The target is a Vms1/Ankzf1 family peptidyl-tRNA hydrolase from Haloferacales, possibly just one domain of it.

Target sequence: AQRVRDATVSVFSEPVVGPTPPSAGGRAPLVRRAAPCVALTDDAGVVSVALSPPRQPDDFDRWSDGFDLDPAWFHPTETTAVALVRGDLFALGRYEDGDLEFVEGFESDVKSAHSKGGFSQGRFERIREGQIDDHIDRCHEALDEFLGGGSGAGERAGDDADLVVLGERTVLGEFRDRAALTATVDASGDPETALTEASREFWTTRLYRL

Starting binder: MSEQPVPLDELIPAIPGGNSDDPEVRESAEEFVEQLRKHIPGKEFDPSQIPDDDEIVIKINYLPS

Structure prediction before any mutation:
Amino acid sequence: AQRVRDATVSVFSEPVVGPTPPSAGGRAPLVRRAAPCVALTDDAGVVSVALSPPRQPDDFDRWSDGFDLDPAWFHPTETTAVALVRGDLFALGRYEDGDLEFVEGFESDVKSAHSKGGFSQGRFERIREGQIDDHIDRCHEALDEFLGGGSGAGERAGDDADLVVLGERTVLGEFRDRAALTATVDASGDPETALTEASREFWTTRLYRL
Amino acid sequence: MSEQPVPLDELIPAIPGGNSDDPEVRESAEEFVEQLRKHIPGKEFDPSQIPDDDEIVIKINYLPS
Repeated sequence: AQRVRDATVSVFSEPVVGPTPPSAGGRAPLVRRAAPCVALTDDAGVVSVALSPPRQPDDFDRWSDGFDLDPAWFHPTETTAVALVRGDLFALGRYEDGDLEFVEGFESDVKSAHSKGGFSQGRFERIREGQIDDHIDRCHEALDEFLGGGSGAGERAGDDADLVVLGERTVLGEFRDRAALTATVDASGDPETALTEASREFWTTRLYRL
Repeated sequence: MSEQPVPLDELIPAIPGGNSDDPEVRESAEEFVEQLRKHIPGKEFDPSQIPDDDEIVIKINYLPS
């Protein structure tokens, strides 16, 4: 039987700045684009790939017998909850046996440029900002009830919560303090459908040729 | 027309060395895909995301239940 090939596994948690790391070889531009990523190279240097999983492992550089991967990088756990947030949209779900269970969602009225009417630009912006702020307050109230309310002692998402907040880049900052992880996802529309789409996009690993 | 998701075993031709005439090189590519399948079973990829350049961006989706 053929020998099992040895591989180098290197994790780049941030874009590389400065000289190319030795484990990246001549592939620095691709690693910079793929980071945060897991780079894998066989001992012959032919199979040279990077994986960009939704969960980022701690940095390491390891020589191993074969291509050493960790399933926990790629999919939700039994304690994972996910929320989708936009300026006018909220959706919340929980994973059960790998399946996403919808918990709740809502949409809020937020003035758009299309519905601006006769308002000046400044007046339009103040109204819109207030509507978004009110929506975000409502989102936090929903999360408070889900994570900390009378769910009871031992609610997995509330105790050692693995809350992933997905959504609109301009809104995600409002949730960073309470989320284990945030990520930009461009899903919108009906809350339950949008959450399903956002979750599917988030739990996607990208593979790059190095 | 978008392509449907496919099993990870069909990923082999898309990675470096997977289409090589050299069986040792193909075996290395096959081993990589085997490790993906071994550690993340039930995954599939979406070949509609493969770009035109030397860089390959392939989505590997987690399939619920």

All structures and outcomes here are computed predictions, not laboratory measurements.

## Round 1

The binder's Pro16, in a loop, rests against target Arg209, and its helical Leu36 against target Leu69. Would it bind better or worse after p.Pro16Ala and p.Leu36Ser?

Result: Worse, by prediction. No reliable pose emerges, perhaps because both edits remove nonpolar surface. The starting binder remains the baseline, which changes only when a round improves on it.

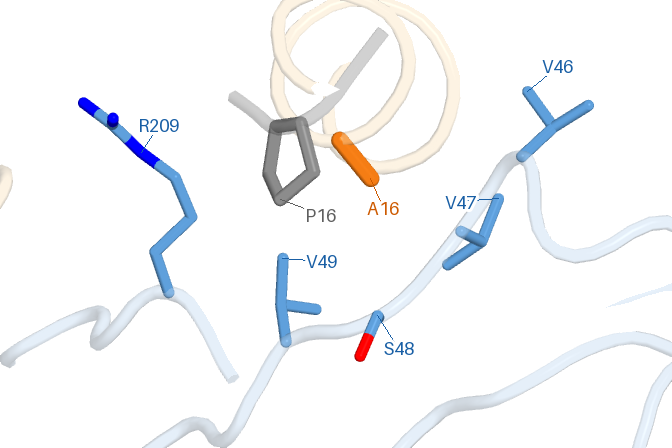
p.Pro16Ala near Val49 and Arg209, with the old side chain gray, the new one orange and target residues blue. Dashes in these pictures mark polar contacts in a single prediction; a bond that most other predictions lack is treated as absent in the text.

## Round 2

Helical Glu31 grazes target Arg5 and Phe67, and terminal Ser65 grazes target Asp99. Are p.Glu31Leu and p.Ser65Asp likely to hurt the interaction?

Result: No, the predicted interaction stays about the same. Leu31 lies against target Arg5, Asp65 remains marginal, and binder Pro64 meets target Gly98. Both edited sites seem peripheral.

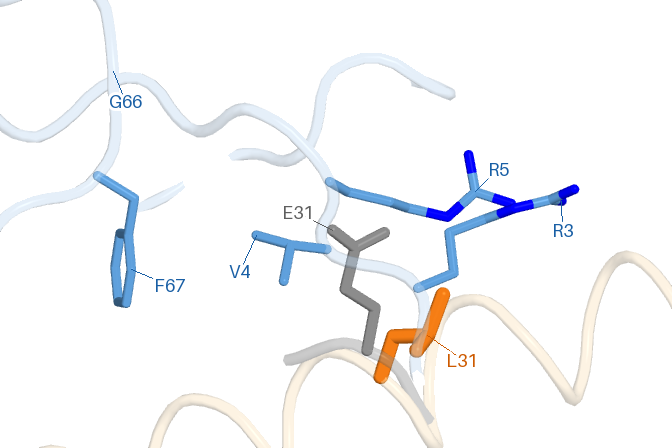
p.Glu31Leu near target Arg5 and Phe67.

## Round 3

In the binder's second helix, Ala29 brushes target Val47, and Glu31 brushes target Arg5 and Phe67. How would a binder carrying p.Ala29Glu and p.Glu31Pro fare?

Result: Likely worse than the baseline. Its placement becomes uncertain. Proline may disrupt the helix, and glutamate may suit the neighboring valine poorly.

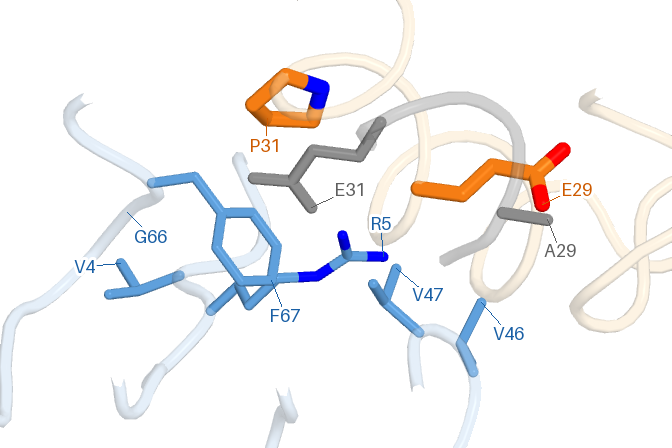
p.Glu31Pro and p.Ala29Glu near target Arg5, Val47 and Phe67.

## Round 4

Helical Glu27 only skims target Gln2, and Lys43, in the binder's first strand, skims target His75. Would binding be better or worse after p.Glu27Lys and p.Lys43His?

Result: Better, as predicted, and both edits enter the baseline. Lys27 grazes target Val4 and His43 has no consistent partner, so the contacts leave the gain unexplained.

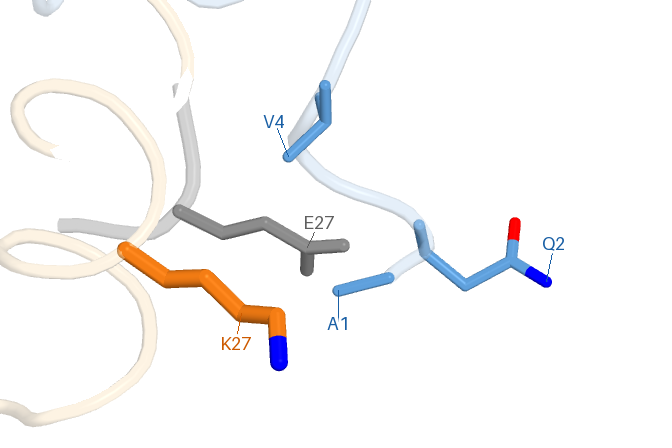
p.Glu27Lys near target Gln2 and Val4.

## Round 5

Helical Glu24 has no stable contact in this baseline. Glu55, in the binder's second strand, touches target Leu30 and forms a salt bridge with target Arg33. Are p.Glu24Arg and p.Glu55Arg likely to weaken the interaction?

Result: Yes, they likely weaken it. Arg24 finds no partner, while Arg55 loses the bridge and only grazes target Leu30 and Arg209. Positive charge may be unwelcome among these target arginines.

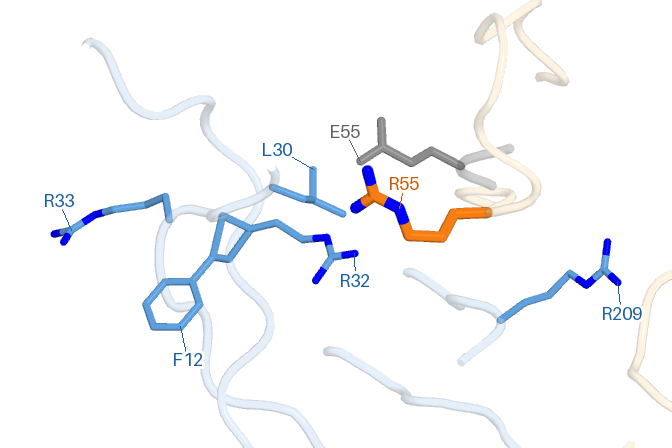
p.Glu55Arg near target Leu30, Arg33 and Arg209.

## Round 6

Asp54, in the second strand, brushes target Arg209, while Glu55 contacts target Leu30 and Arg33. How would the binder fare with p.Asp54Leu and p.Glu55Asp?

Result: Likely worse than the baseline. Asp55 keeps the salt bridge to target Arg33 but no longer lies against Leu30, and Leu54 stays marginal. Glutamate's reach may matter, or the lost negative charge at 54.

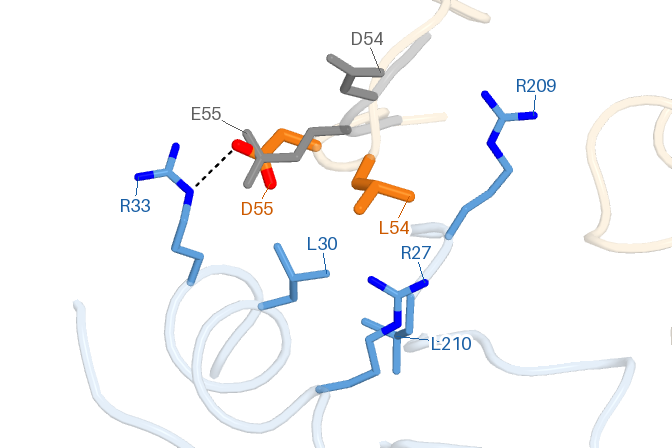
p.Glu55Asp and p.Asp54Leu near target Leu30, Arg33 and Arg209.

## Round 7

Helical His39 leans on target Leu69, and Val57, in the second strand, on target Arg206 and Tyr208. Would binding be better or worse after p.His39Leu and p.Val57Ile?

Result: Neither, it is predicted to be similar. Leu39 spans target Leu69, Pro71 and Phe74, while Ile57 retains only Arg206. A gain and a loss may cancel.

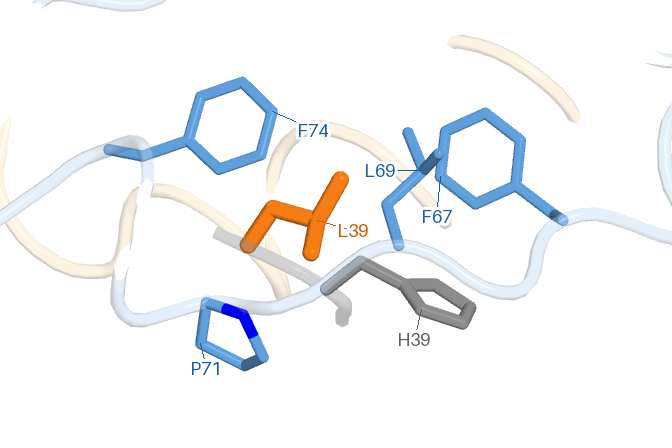
p.His39Leu near target Leu69, Pro71 and Phe74.

## Round 8

His43 lacks a steady partner. Tyr62, ending the second strand, lies against target His75, Pro76 and Trp203 and makes a backbone hydrogen bond with Trp203. Are p.His43Trp and p.Tyr62Leu likely to hurt?

Result: Yes, they likely do. Trp43 reaches target Phe74 and Thr205, but Leu62 keeps only Pro76, and the salt bridges of binder Glu55 and Lys59 disappear. Tyrosine's broad ring may help anchor the strand.

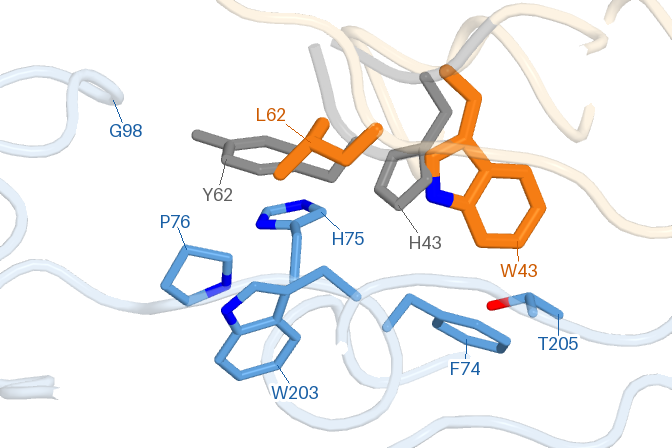
p.Tyr62Leu and p.His43Trp near target Phe74, His75, Pro76 and Trp203.

## Round 9

Leu36 now sits against target Leu51, and Asp54 grazes target Arg209. How would the binder compare with the baseline after p.Leu36Val and p.Asp54Thr?

Result: Likely far worse. No dependable pose is found. Valine is shorter than leucine and less suited to helices, so it may loosen this nonpolar contact, though the edit at 54 could contribute.

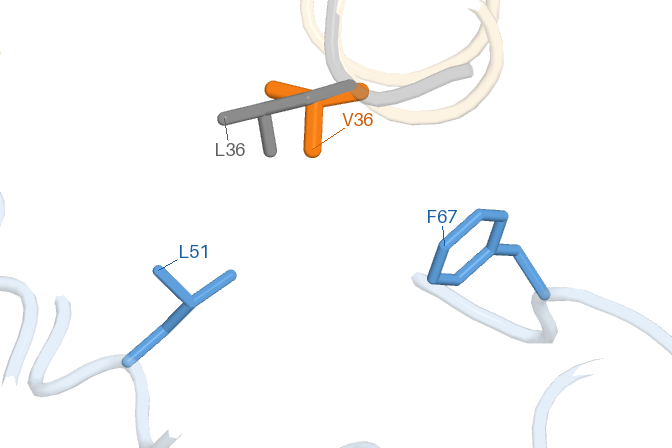
p.Leu36Val near target Leu51 and Phe67.

## Round 10

Along the second helix, Val25 meets target Val46 and Gln35 meets target Phe67. Would the binder bind better or worse after p.Val25Trp and p.Gln35Ile?

Result: Much worse, by prediction. The complex has no convincing arrangement. Tryptophan may be too bulky here, or branched isoleucine may fit poorly against the phenylalanine.

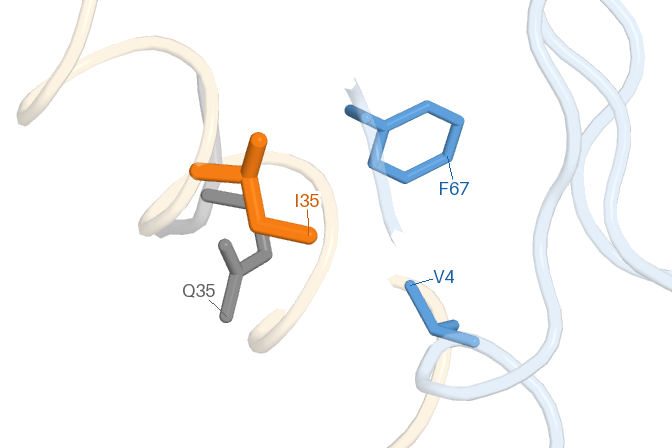
p.Gln35Ile near target Val4 and Phe67.

## Round 11

Helical Ser28 lightly touches target Asp42 and Val47, and Val57 rests on target Arg206 and Tyr208. Are p.Ser28Gln and p.Val57Phe likely to harm the interaction?

Result: No, it probably stays the same. Gln28 reaches target Val46, and Phe57 keeps both partners. Binder Phe32 and Ile56 find new contacts while Glu55 and Lys59 lose their salt bridges, possibly an even trade.

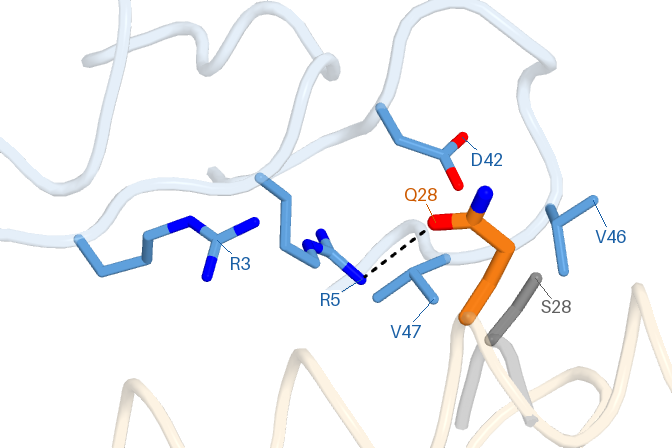
p.Ser28Gln near target Asp42, Val46 and Val47.

## Round 12

Pro16 contacts target Arg209. Ile58, in the second strand, meets target Leu207 through both its side chain and backbone hydrogen bonding. How would the binder fare with p.Pro16Ser and p.Ile58Phe?

Result: Likely worse than the baseline. The pose is unresolved. Phenylalanine may crowd the strand pairing, or the loop may need proline's rigidity, which would also fit round 1.

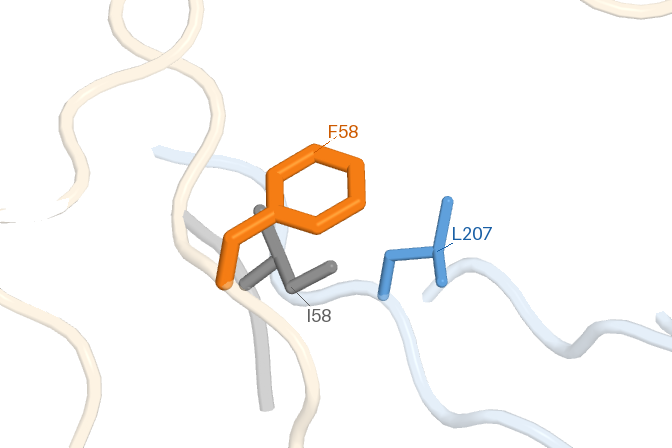
p.Ile58Phe beside target Leu207.

## Round 13

Leu36 touches target Leu51, and Val57 touches target Arg206 and Tyr208. Would binding be better or worse after p.Leu36Ala and p.Val57Ile?

Result: Far worse, as modelled, with no trustworthy pose. Ile57 was tolerated in round 7, so suspicion falls on Ala36. Serine, valine and alanine at 36 all accompany a lost pose, suggesting that leucine's bulk is needed.

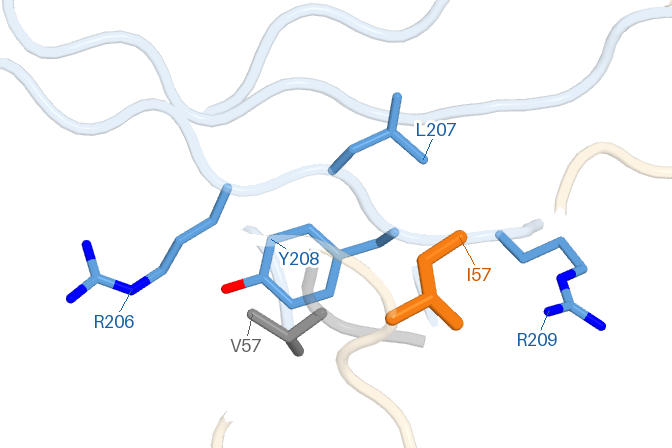
p.Val57Ile near target Arg206 and Tyr208.

## Round 14

Loop residue Asp53 makes a hydrogen bond involving backbone with target Arg209, and Asn61, in the second strand, hydrogen bonds to target Thr204. Are p.Asp53Ser and p.Asn61Thr likely to hurt?

Result: No, they should help, and both join the baseline. Thr61 keeps its hydrogen bond and adds contact with target Arg200, while Ser53 has no steady partner. Binder Ala14 and Tyr62 gain hydrogen bonds to target Arg209 and Gly98 respectively, though Lys59 loses its salt bridge. Threonine's preference for strands may contribute.

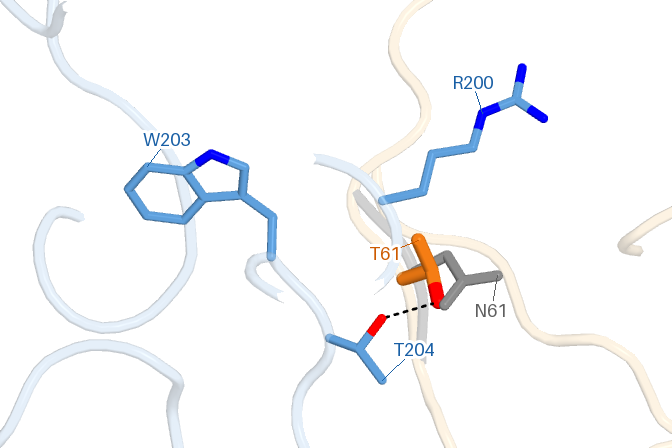
p.Asn61Thr near target Arg200 and Thr204.

## Round 15

His39 now lies against target Phe67 and Leu69, while Ile50, in the first strand, has no lasting target contact. How would the binder fare with p.His39Leu and p.Ile50Asp?

Result: Likely better, and this becomes the baseline. Leu39 covers target Leu69 and Pro71, a nonpolar patch that should suit it, and binder Ile40 also reaches Pro71. Asp50 has no steady partner. Since Leu39 brought no net gain in round 7, it cannot be credited alone.

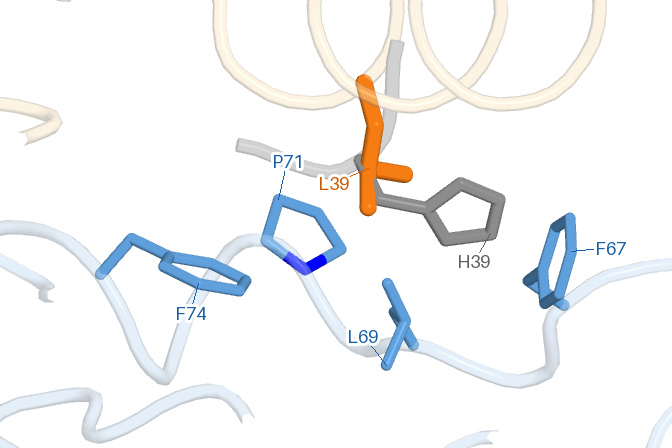
p.His39Leu near target Phe67, Leu69 and Pro71.

## Round 16

Loop residue Ile15 skims target Leu207 and Arg209. Val57 now rests on both and pairs its backbone with Leu207. Would binding be better or worse after p.Ile15Leu and p.Val57Leu?

Result: Neither, predicted binding is similar. Leu15 settles against target Leu207, and Leu57 adds Tyr208 to the existing contacts. These conservative swaps seem to preserve the fit.

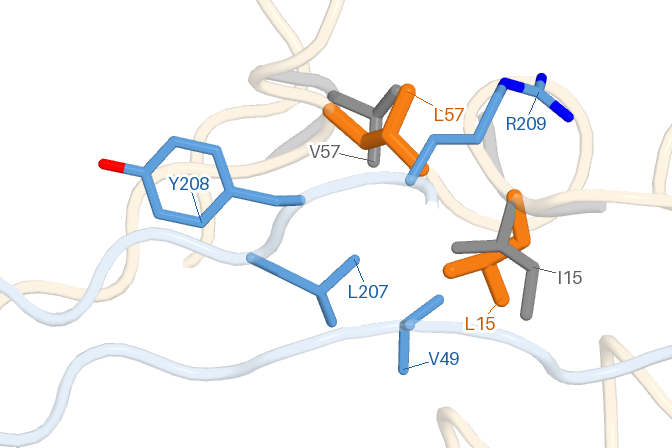
p.Val57Leu and p.Ile15Leu near target Leu207, Tyr208 and Arg209.

## Round 17

Ser28 now hydrogen bonds to target Arg5 and touches Val46. Pro47, in the first strand, has no consistent target contact. Are p.Ser28Arg and p.Pro47Val likely to damage the interaction?

Result: No, they should improve it, and both are kept. Arg28 forms salt bridges with target Asp42 and Asp43 and lies along Arg5, Ala44 and Val46. The acidic pair plausibly outweighs repulsion from Arg5 and the loss of binder Glu55's salt bridge. Val47 stays off the interface but could steady its strand.

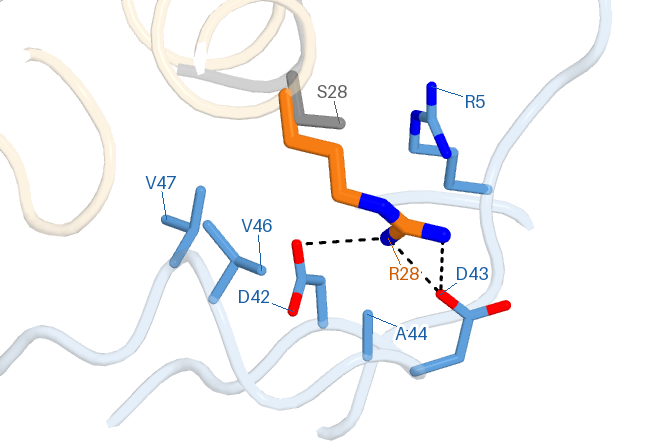
p.Ser28Arg near target Arg5, Asp42 and Asp43.

## Round 18

Ile60, in the second strand, pairs its backbone with target Thr205 and nestles against Thr205 and Leu207. In the tail, Pro64 touches target Gly98. How would the binder fare with p.Ile60Thr and p.Pro64Lys?

Result: Likely far worse than the baseline. Thr60 keeps the backbone bond but loses the side-chain packing, and Lys64 merely grazes target Asp97, Gly98 and Asp99. Binder Phe32, Ile40 and His43 also lose contacts. Backbone pairing apparently needs nonpolar support, though losing the proline may matter too.

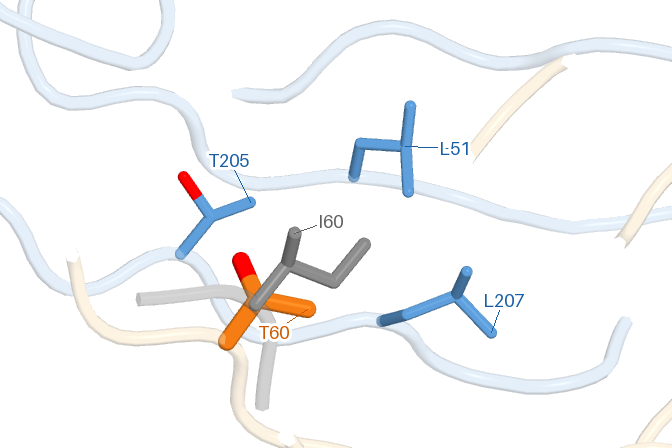
p.Ile60Thr near target Thr205 and Leu207.

## What the target wants

The best design comes from round 17. It has a confidently modelled interface and is predicted to bind far better than the start. It carries p.Glu27Lys, p.Ser28Arg, p.His39Leu, p.Lys43His, p.Pro47Val, p.Ile50Asp, p.Asp53Ser and p.Asn61Thr.

Final binder: MSEQPVPLDELIPAIPGGNSDDPEVRKRAEEFVEQLRKLIPGHEFDVSQDPDSDEIVIKITYLPS

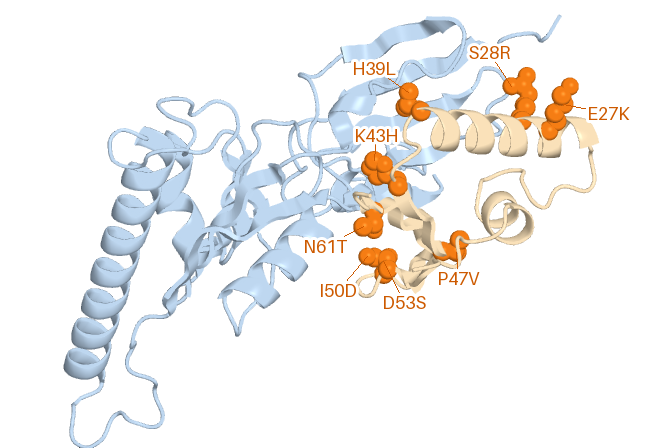
The final complex, with the target pale blue, the binder pale orange and side chains changed from the start as orange spheres.

The predictions favor a binder strand paired with target Trp203, Thr205 and Leu207. It does best with isoleucine at 58 and 60, threonine at 61 and tyrosine at 62, while position 57 accepts several nonpolar side chains.

Beside it, the favored helix sets Phe32 against target Leu40, Val47, Val49, Phe67 and Leu207, and Leu39 against target Leu69 and Pro71. Leucine appears important at binder position 36, although it is not among the final direct contacts. Binder Pro16, on target Val49 and Arg209, also seems worth keeping.

At the edges, the predictions favor complementary charges: binder Arg28 with target Asp42 and Asp43, binder Glu31 with target Arg5, and binder Asp50 with target Arg33.

Because edits came in pairs, individual blame is uncertain, but the predictions argue against shrinking binder positions 36, 60 or 62, adding bulk at 25 or 58, placing proline in the helix, or replacing the acids at 54 and 55.